Designing a minibinder against translation initiation factor IF-2 subunit alpha

The surface this binder covers combines one face of a helix with neighboring strands and loops, where arginines and lysines surround a few hydrophobic side chains. It belongs to translation initiation factor IF-2 subunit alpha from Thermoprotei, and the binder is a 77-residue helical protein. All structures and binding outcomes here are computer predictions, not measurements.

Target sequence: MVLRRKKIPDVGDLVVATVMKIFDYGAYVKLDEYKDLEAYLPWSEITTRHFKDIREVLRENQKIVAKVIRVDRKKSPPAIDISSKRVRPEEQRNKIIEWKRLQKAHNILELLAQKTGKSIEEIYNEVGWKLEDKYMEIMRGLEEIAMRGVEAALEAGIRKDLAEPLFEIVKKHVEIKKVSITGILSLKTASPDGINRIKEILSTIYQTAIEQLKNEGGKVSIYSVGAPRYRIELEGYEYKTLEKALSISLSKGQEKAMKLQVEFSFERK

Starting binder: MVTYEEVIELFERFQELMEEIIRRASTISEELKRDIREVFDAVDIWFEKDLSNEELEELVELLKRTIEKMERALRRQ

Co-folded model of the target and the binder:
């Protein structure tokens, strides 16, 4: 079961709920994100569409995305009303993605709890919520660890004795899709010191690209594929970032080539 | 590999078609009713826990197949 810092949702929050009991006038649900917390879904809040029987539009044990419309904190337990009809399609989509990512993060934290002999509650306090604080979402923090290793966990304030086993689990269970772009540089000169000029231009391109991709964990590769042609490959996690890095690197390389009187052209592959 | 976005897009299409069937008070076959229930059950499991890539592929195939049948049923109206 995932844990939340907040124990009760606020009005306007989107929640995942399980239909527990259906009546003619509405349904009681369990709030899957909150320990021991139930809510009420009135008939009028299920859908904008007409229906004759509530069982046409709800089933027991059904999972739904709903919006909290009322919280009465003066009762114990709090009285909470929800609405499925007030959930916009984009809100439902975003909540489902958030929910699936939270479940995946929870499963990784459970593996860490098992590996370290600590309770899941302690792992949330020492790891999960520190990742949330630093990276805005627990799963985003786990992805940062997958990309940058133990250092990403240490930057969130996670102890080394938890950060190291966490990284080992994350390596096995968090897949980050790498992407790449490739192109061909053509560098021509009749100059007697042409090889040195070409090396200087390629070094400028390489160093510029490395600097542009350093914080993203990117990789740069430049090698000859037969004079006057040189292959450049950038590898990382987002095409947008790679395209920007390539553009800046080519601009710097072209400037250098102009100064050194080397013919410069580029073909994207 | 099946993405969450792909499953969500199919689920949204399924929900749209369900609303249309209800709005038209369409008569649908017992086979299609059973397929629709199977989709609801599979989506509920997906909400509850992580599915393997194989299980997600099965969910996507079930959604696509059921959506196609629903679309055909509505075209006959």
């Amino acid at each position: 079961m995932v844990l939340r810092r907040k124990k009760i949702p606020d009005v306007g929050d989107l929640v995942v709920a399980t239909v527990m009991k259906i009546f003619d006038y509405g349904a009681y649900v369990k709030l899957d994100e909150y320990k021991d917390l139930e809510a009420y879904l009135p008939w009028s809040e299920i859908t904008t569409r007409h229906f004759k029987d509530i069982r046409e539009v709800l089933r027991e044990n059904q999972k739904i995305v709903a919006k909290v419309i009322r919280v009465d904190r003066k009762k114990s337990p709090p009285a909470i009303d929800i609405s499925s009809k007030r959930v916009r399609p984009e809100e439902q989509r975003n909540k489902i993605i958030e929910w699936k990512r939270l479940q995946k993060a929870h499963n990784i934290l459970e593996l860490l709890a098992q590996k370290t002999g600590k309770s899941i509650e302690e792992i949330y306090n020492e790891v999960g919520w520190k990742l949330e604080d630093k990276y805005m979402e627990i799963m985003r923090g786990l992805e940062e660890i997958a990309m940058r290793g133990v250092e990403a966990a240490l930057e969130a304030g996670i102890r080394k004795d938890l950060a190291e086993p966490l990284f080992e689990i994350v390596k096995k269970h968090v897949e980050i899709k790498k992407v790449s772009i490739t192109g061909i540089l053509s560098l021509k000169t009749a100059s007697p010191d042409g090889i040195n000029r070409i090396k200087e231009i390629l070094s400028t391109i390489y160093q510029t690209a490395i600097e542009q991709l350093k914080n993203e964990g990117g990789k740069v590769s430049i090698y000859s594929v037969g004079a006057p042609r040189y292959r450049i490959e950038l590898e990382g996690y987002e095409y947008k970032t790679l395209e920007k890095a390539l553009s800046i690197s080519l601009s710097k390389g072209q400037e250098k080539a102009m100064k050194l009187q080397v013919e410069f052209s580029f073909e994207r592959k | 590999m099946v993405t969450y976005e792909e499953v969500i897009e199919l689920f949204e299409r399924f929900q749209e078609l369900m609303e249309e069937i209800i709005r038209r008070a369409s008569t649908i076959s017992e086979e299609l009713k059973r397929d629709i229930r199977e989709v609801f059950d599979a989506v509920d499991i997906w909400f509850e826990k992580d599915l393997s890539n194989e299980e997600l592929e099965e969910l996507v195939e079930l959604l696509k197949r059921t959506i196609e049948k629903m679309e055909r049923a509505l075209r006959r109206q």

Each round edits the best design so far and is compared with it. Edited positions always belong to the binder.

Round 1 puts leucine in place of Lys49, and the design ranks worse. This loop residue hydrogen bonds to the target's Lys100 through its backbone, and leucine does the same, so the contacts leave the decline unexplained. Lysine stays.

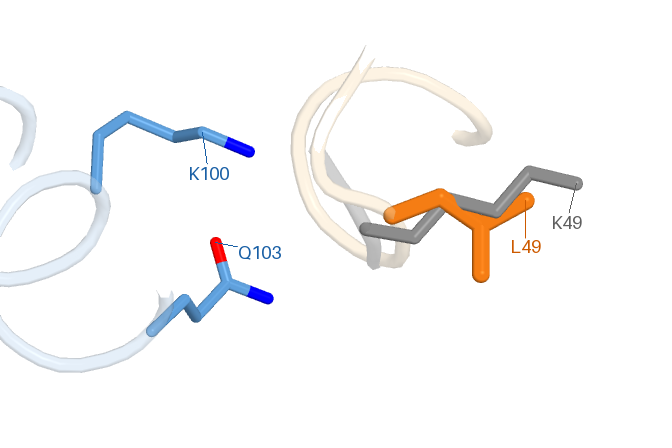
Leucine in place of binder Lys49 near target Lys100 and Gln103, with the old side chain gray, the new one orange and target residues blue. Dashes in these pictures mark polar contacts in a single prediction; the description keeps to bonds found in a majority of the models.

Round 2 tries lysine in place of Glu12 and tyrosine in place of Phe40, which is expected to reduce affinity. Tyrosine lies against the target's Arg59 as phenylalanine did. The charge reversal in the first helix is the likelier culprit, since it removes Glu12's salt bridge to target Arg93, although binder Glu5 picks one up. Both edits are dropped.

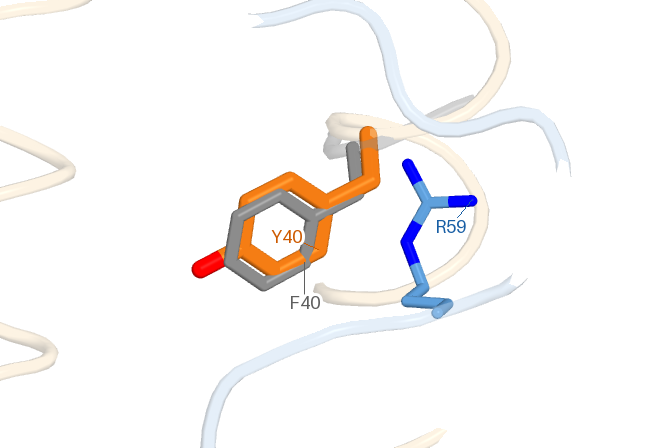
Tyrosine in place of binder Phe40, beside target Arg59.

In round 3, methionine in place of Glu12, isoleucine in place of Phe40 and phenylalanine in place of Asp50 rank far worse. Methionine rests on target Pro89 and Arg93, and isoleucine still meets Arg59. The new phenylalanine lies against target Gln103 and Lys104, giving up aspartate's salt bridge to Lys100 and hydrogen bond to Asn107. Binder Asp44 also loses its salt bridge to target Arg59. No single edit can be blamed, and none is kept.

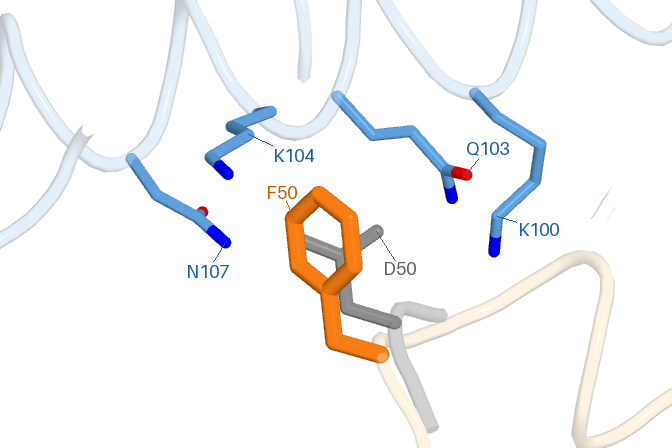
Phenylalanine in place of binder Asp50, with target Lys100, Gln103, Lys104 and Asn107.

Round 4 combines histidine in place of Met18, leucine in place of Glu19, isoleucine in place of Phe47 and alanine in place of Glu61, and ranks about the same. Positions 18 and 61 have no steady target contact, and leucine sits on target Arg49 as glutamate did. Isoleucine retains the backbone hydrogen bonds to target Trp99 and Gln103 but no longer reaches Val65 or Ile96, a loss that is either tolerated or offset. The starting design stands.

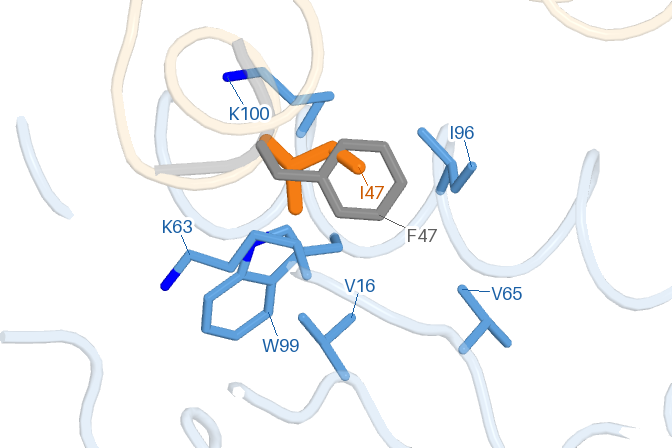
Isoleucine in place of binder Phe47, among target Lys63, Val65, Ile96 and Trp99.

With serine in place of Thr27 and aspartate in place of Ser52, round 5 leaves predicted affinity essentially unchanged. That fits two loop positions that make no lasting contact with the target before or after. Neither edit is adopted.

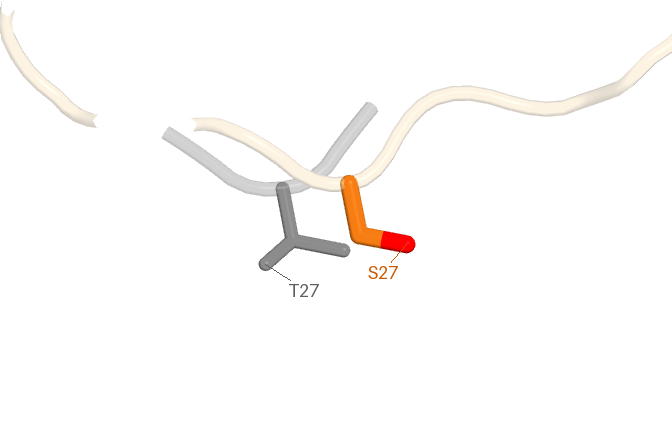
Serine in place of binder Thr27, with no target residue near enough to draw.

Round 6 has one edit, glutamine in place of Glu48, and it is expected to reduce affinity. Both residues lie against target Lys63 and make a backbone hydrogen bond to Gln103, though binder Asp44 now packs less against Lys63. Since the side chains are nearly the same shape, the negative charge beside that lysine probably matters. Glutamate is retained.

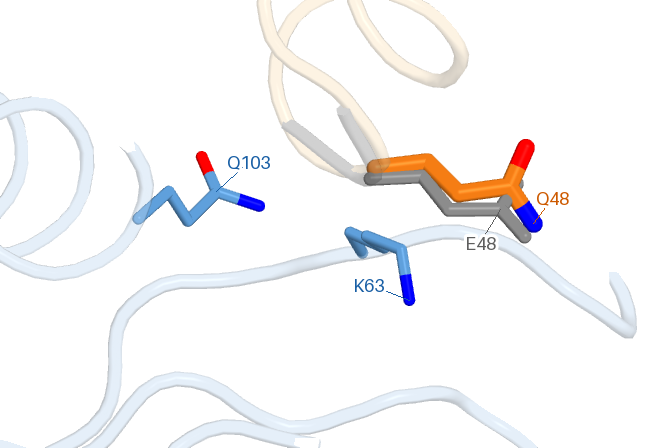
Glutamine in place of binder Glu48, with target Lys63 and Gln103.

Aspartate in place of Arg23, alone in round 7, is expected to enhance affinity. The old arginine, in the first helix, pressed its positive charge against the target's Arg49. Aspartate only grazes target Arg49 and His50, so the benefit probably comes from relieving repulsion. This becomes the best design so far.

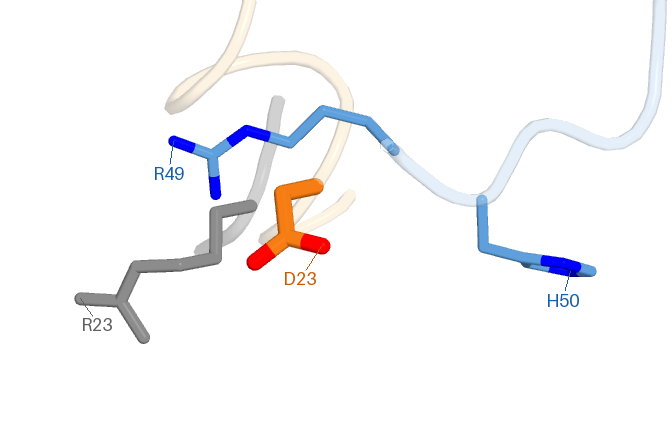
Aspartate in place of binder Arg23, near target Arg49 and His50.

Round 8 brings histidine in place of Phe11, valine in place of Ile22 and proline in place of Asp50, and the result ranks far worse. Histidine largely gives up phenylalanine's hydrophobic contact with target Ile96, and position 22 shifts from target Val57 to Glu56. Proline loses the hydrogen bond to target Asn107 and may constrain the loop, while binder Trp46 stops packing against target Lys100. Weaker packing along the target helix is a plausible cause. The set is discarded.

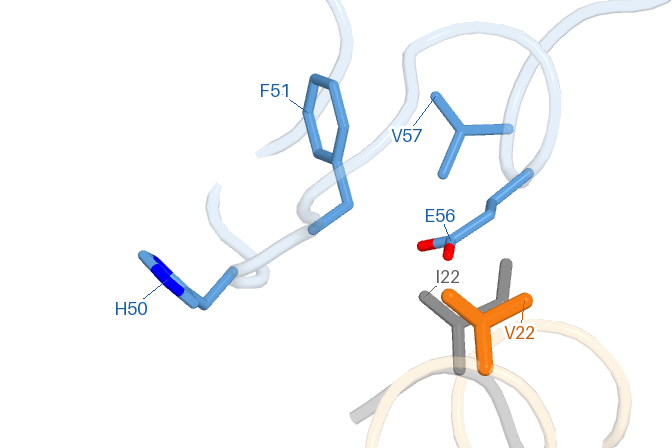
Valine in place of binder Ile22, with target His50, Phe51, Glu56 and Val57.

For round 9, the edits are aspartate in place of Glu9, leucine in place of Glu12 and arginine in place of Lys49, and together they rank better. Position 9 goes from brushing target Arg93 to forming a salt bridge with it. Leucine gives up its position's salt bridge and lies along target Gln92 and Arg93, so the target arginine now has both a charged partner and a nonpolar neighbor. The binder's new arginine preserves the backbone bond to target Lys100. All three carry forward, with the credit shared.

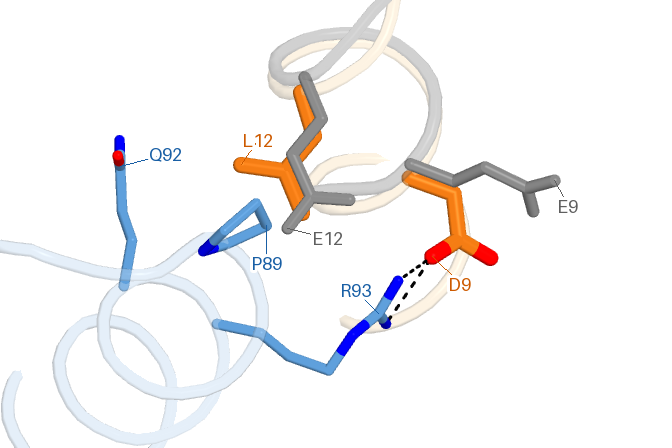
Leucine in place of binder Glu12 and aspartate in place of Glu9, with target Pro89, Gln92 and Arg93.

Round 10 uses phenylalanine in place of Met18 and isoleucine in place of Asp50, a pair expected to enhance affinity. Phenylalanine makes only a glancing contact with target Glu56. Isoleucine trades aspartate's bonds to target Lys100 and Asn107 for packing against Gln103. Elsewhere, binder Ile22 settles on target Phe51 and binder Asp23 hydrogen bonds to the backbone of target His50, so a better seated first helix may contribute. Both edits are kept.

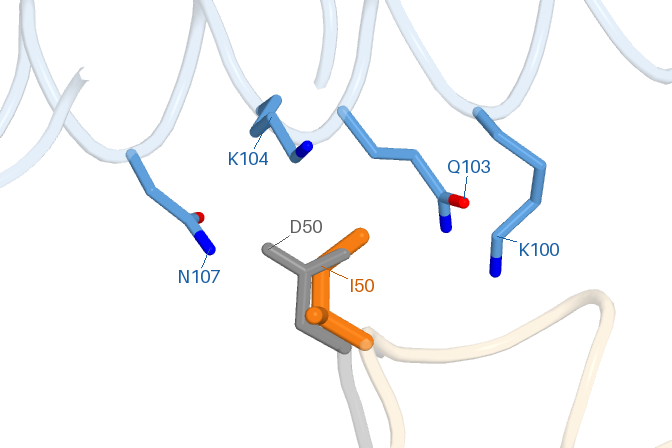
Isoleucine in place of binder Asp50, with target Lys100, Gln103, Lys104 and Asn107.

Histidine in place of Tyr4, lysine in place of Phe11, valine in place of Ile22 and serine in place of Arg37 make up round 11, which ranks far worse. No reliable binding arrangement emerges, so the new contacts cannot be read. Tyr4, Phe11 and Ile22 had rested on target Lys100, Ile96 and Phe51 respectively, while Arg37 had no steady partner. Putting a charge where Phe11 met a hydrophobic side chain is one suspect. The round 10 design stays.

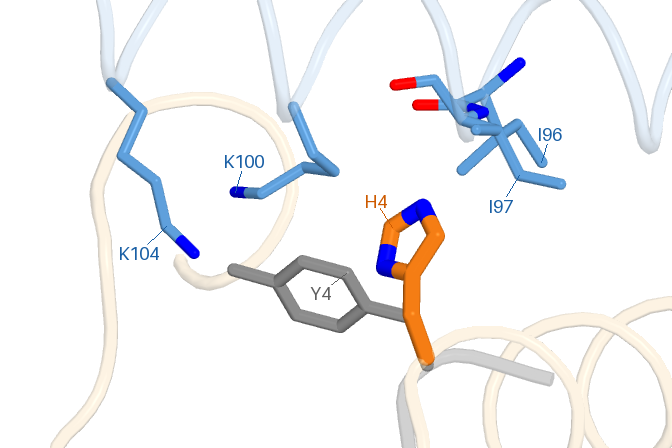
Histidine in place of binder Tyr4, laid onto the earlier design's pose, with target Ile96, Ile97, Lys100 and Lys104.

Round 12 tests methionine in place of Phe18, threonine in place of Glu19, tyrosine in place of Phe47 and valine in place of Ile50, and is expected to reduce affinity sharply. Methionine makes no steady contact, and threonine loses the hydrogen bond to target Thr47 while making a backbone one with Arg49. Tyrosine misses target Val65, though valine still meets Gln103. The binder also loses its hold on target His50 and Phe51, and its Glu48 comes near the like-charged target Asp32. The damage looks distributed, and nothing is kept.

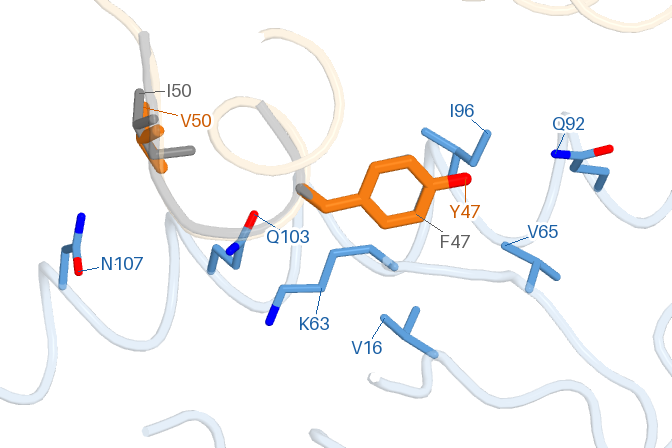
Tyrosine in place of binder Phe47 and valine in place of Ile50, with target Val16, Lys63, Val65, Ile96 and Gln103.

In round 13, tryptophan in place of Tyr4 and tryptophan in place of Ile8 rank far worse. The first ring spreads over target Lys100, Arg101 and Lys104, and the second gains Gln92 but loses Ile97. Further along the helix, binder Phe11 leaves target Ile96, and binder Leu12 and Gln15 both lose target Gln92. The added bulk seems to prop the helix away from the surface, and both edits are rejected.

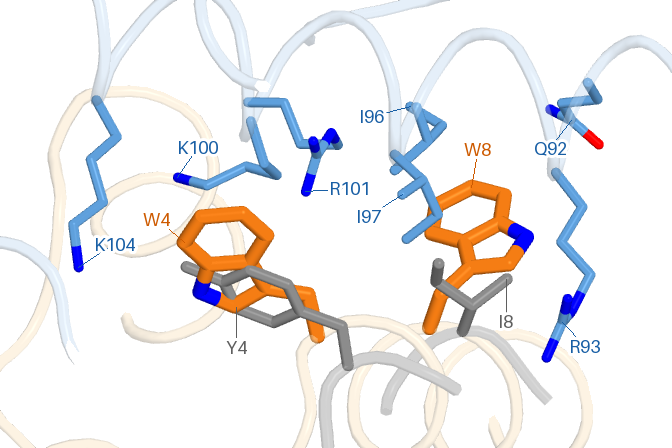
Tryptophans in place of binder Tyr4 and Ile8, with target Gln92, Arg93, Ile96, Ile97 and Lys100.

Round 14 introduces isoleucine in place of Phe18, glutamine in place of Glu19, glutamine in place of Glu20 and threonine in place of Ile50, and a large reduction in affinity is expected. Position 19 still hydrogen bonds to target Thr47, but it no longer packs on Arg49, and Glu20's salt bridge to that arginine disappears. Position 18 loses its light touch on target Glu56, and threonine leaves Gln103 to skim Asn107. Removing both acids beside an arginine may account for some of the drop. None carries forward.

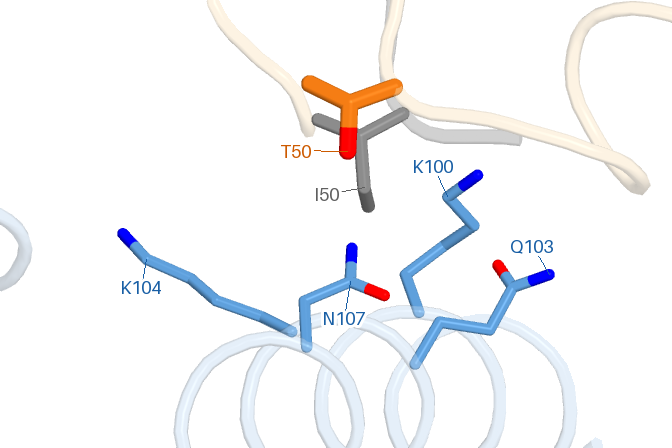
Threonine in place of binder Ile50, with target Lys100, Gln103, Lys104 and Asn107.

Round 15 has valine in place of Ile8, leucine in place of Glu19, valine in place of Ile22 and glutamate in place of Asp41, and it ranks better. Val8 holds target Arg93 and Ile96 but releases Ile97, and binder Glu5 now lies against Arg93 and Ile97. Leucine exchanges the hydrogen bond to target Thr47 for packing on it and stays on Arg49. Val22 remains on target Phe51, while position 41 loses a faint contact with Arg59. All four are kept. Val22 also appeared in two much poorer designs, a reminder that a group's outcome says little about each member.

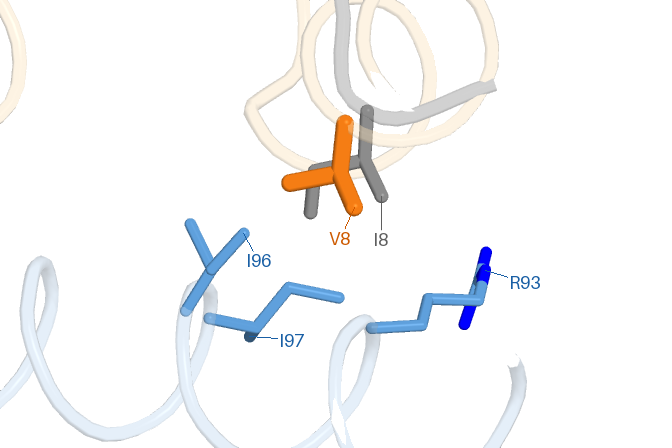
Valine in place of binder Ile8, with target Arg93, Ile96 and Ile97.

Serine in place of Phe11, arginine in place of Glu20 and serine in place of Phe47, in round 16, are expected to reduce affinity greatly. Both serines lose target Ile96, and Ser47 also loses Val16, Val65 and the backbone bond to Trp99. Arginine cannot replace glutamate's salt bridge to target Arg49. Stripping hydrophobic cover and reversing a matched charge probably both hurt, and the edits are dropped.

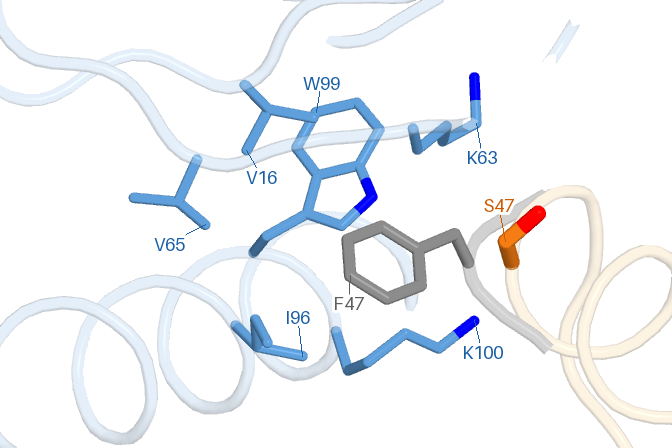
Serine in place of binder Phe47, among target Val16, Lys63, Val65, Ile96 and Trp99.

The best design overall comes from round 15 and carries the edits of rounds 7, 9, 10 and 15. It ranks far better than the start, with a confidently predicted interface.

Final binder: MVTYEEVVDLFLRFQELFLEIVDRASTISEELKRDIREVFEAVDIWFERILSNEELEELVELLKRTIEKMERALRRQ

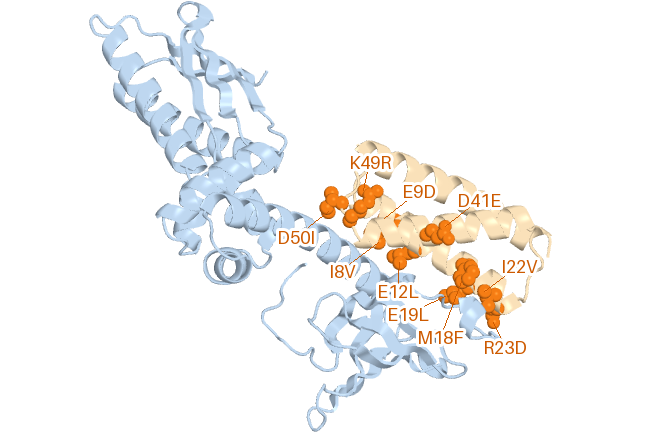
The whole final complex, with the target pale blue, the binder pale orange and side chains that differ from the start as orange spheres.

The predictions favor hydrophobic cover for the target's Ile96, supplied by binder Val8, Phe11, Trp46 and Phe47, with Phe47 also reaching target Val16 and Val65. Around that core, binder Tyr4 lies on target Lys100 and Lys104, and binder Gln15 hydrogen bonds to target Gln92. Aliphatic side chains suit binder positions 12, 19, 22 and 50, though the evidence comes from grouped edits. The backbone of binder residues 46 to 49 adds hydrogen bonds to target Trp99, Lys100 and Gln103.

They also favor acids facing the target's positive charges: binder Asp9 for Arg93, Glu20 and Asp23 for Arg49, Asp44 for Arg59, and Glu48 for Lys63. Single edits support the acids at 23 and 48 most directly. What they disfavor is positive charge facing the target's arginines, leucine at binder position 49, paired tryptophans at 4 and 8, and combinations that make position 11 polar or neutralize or reverse Glu20.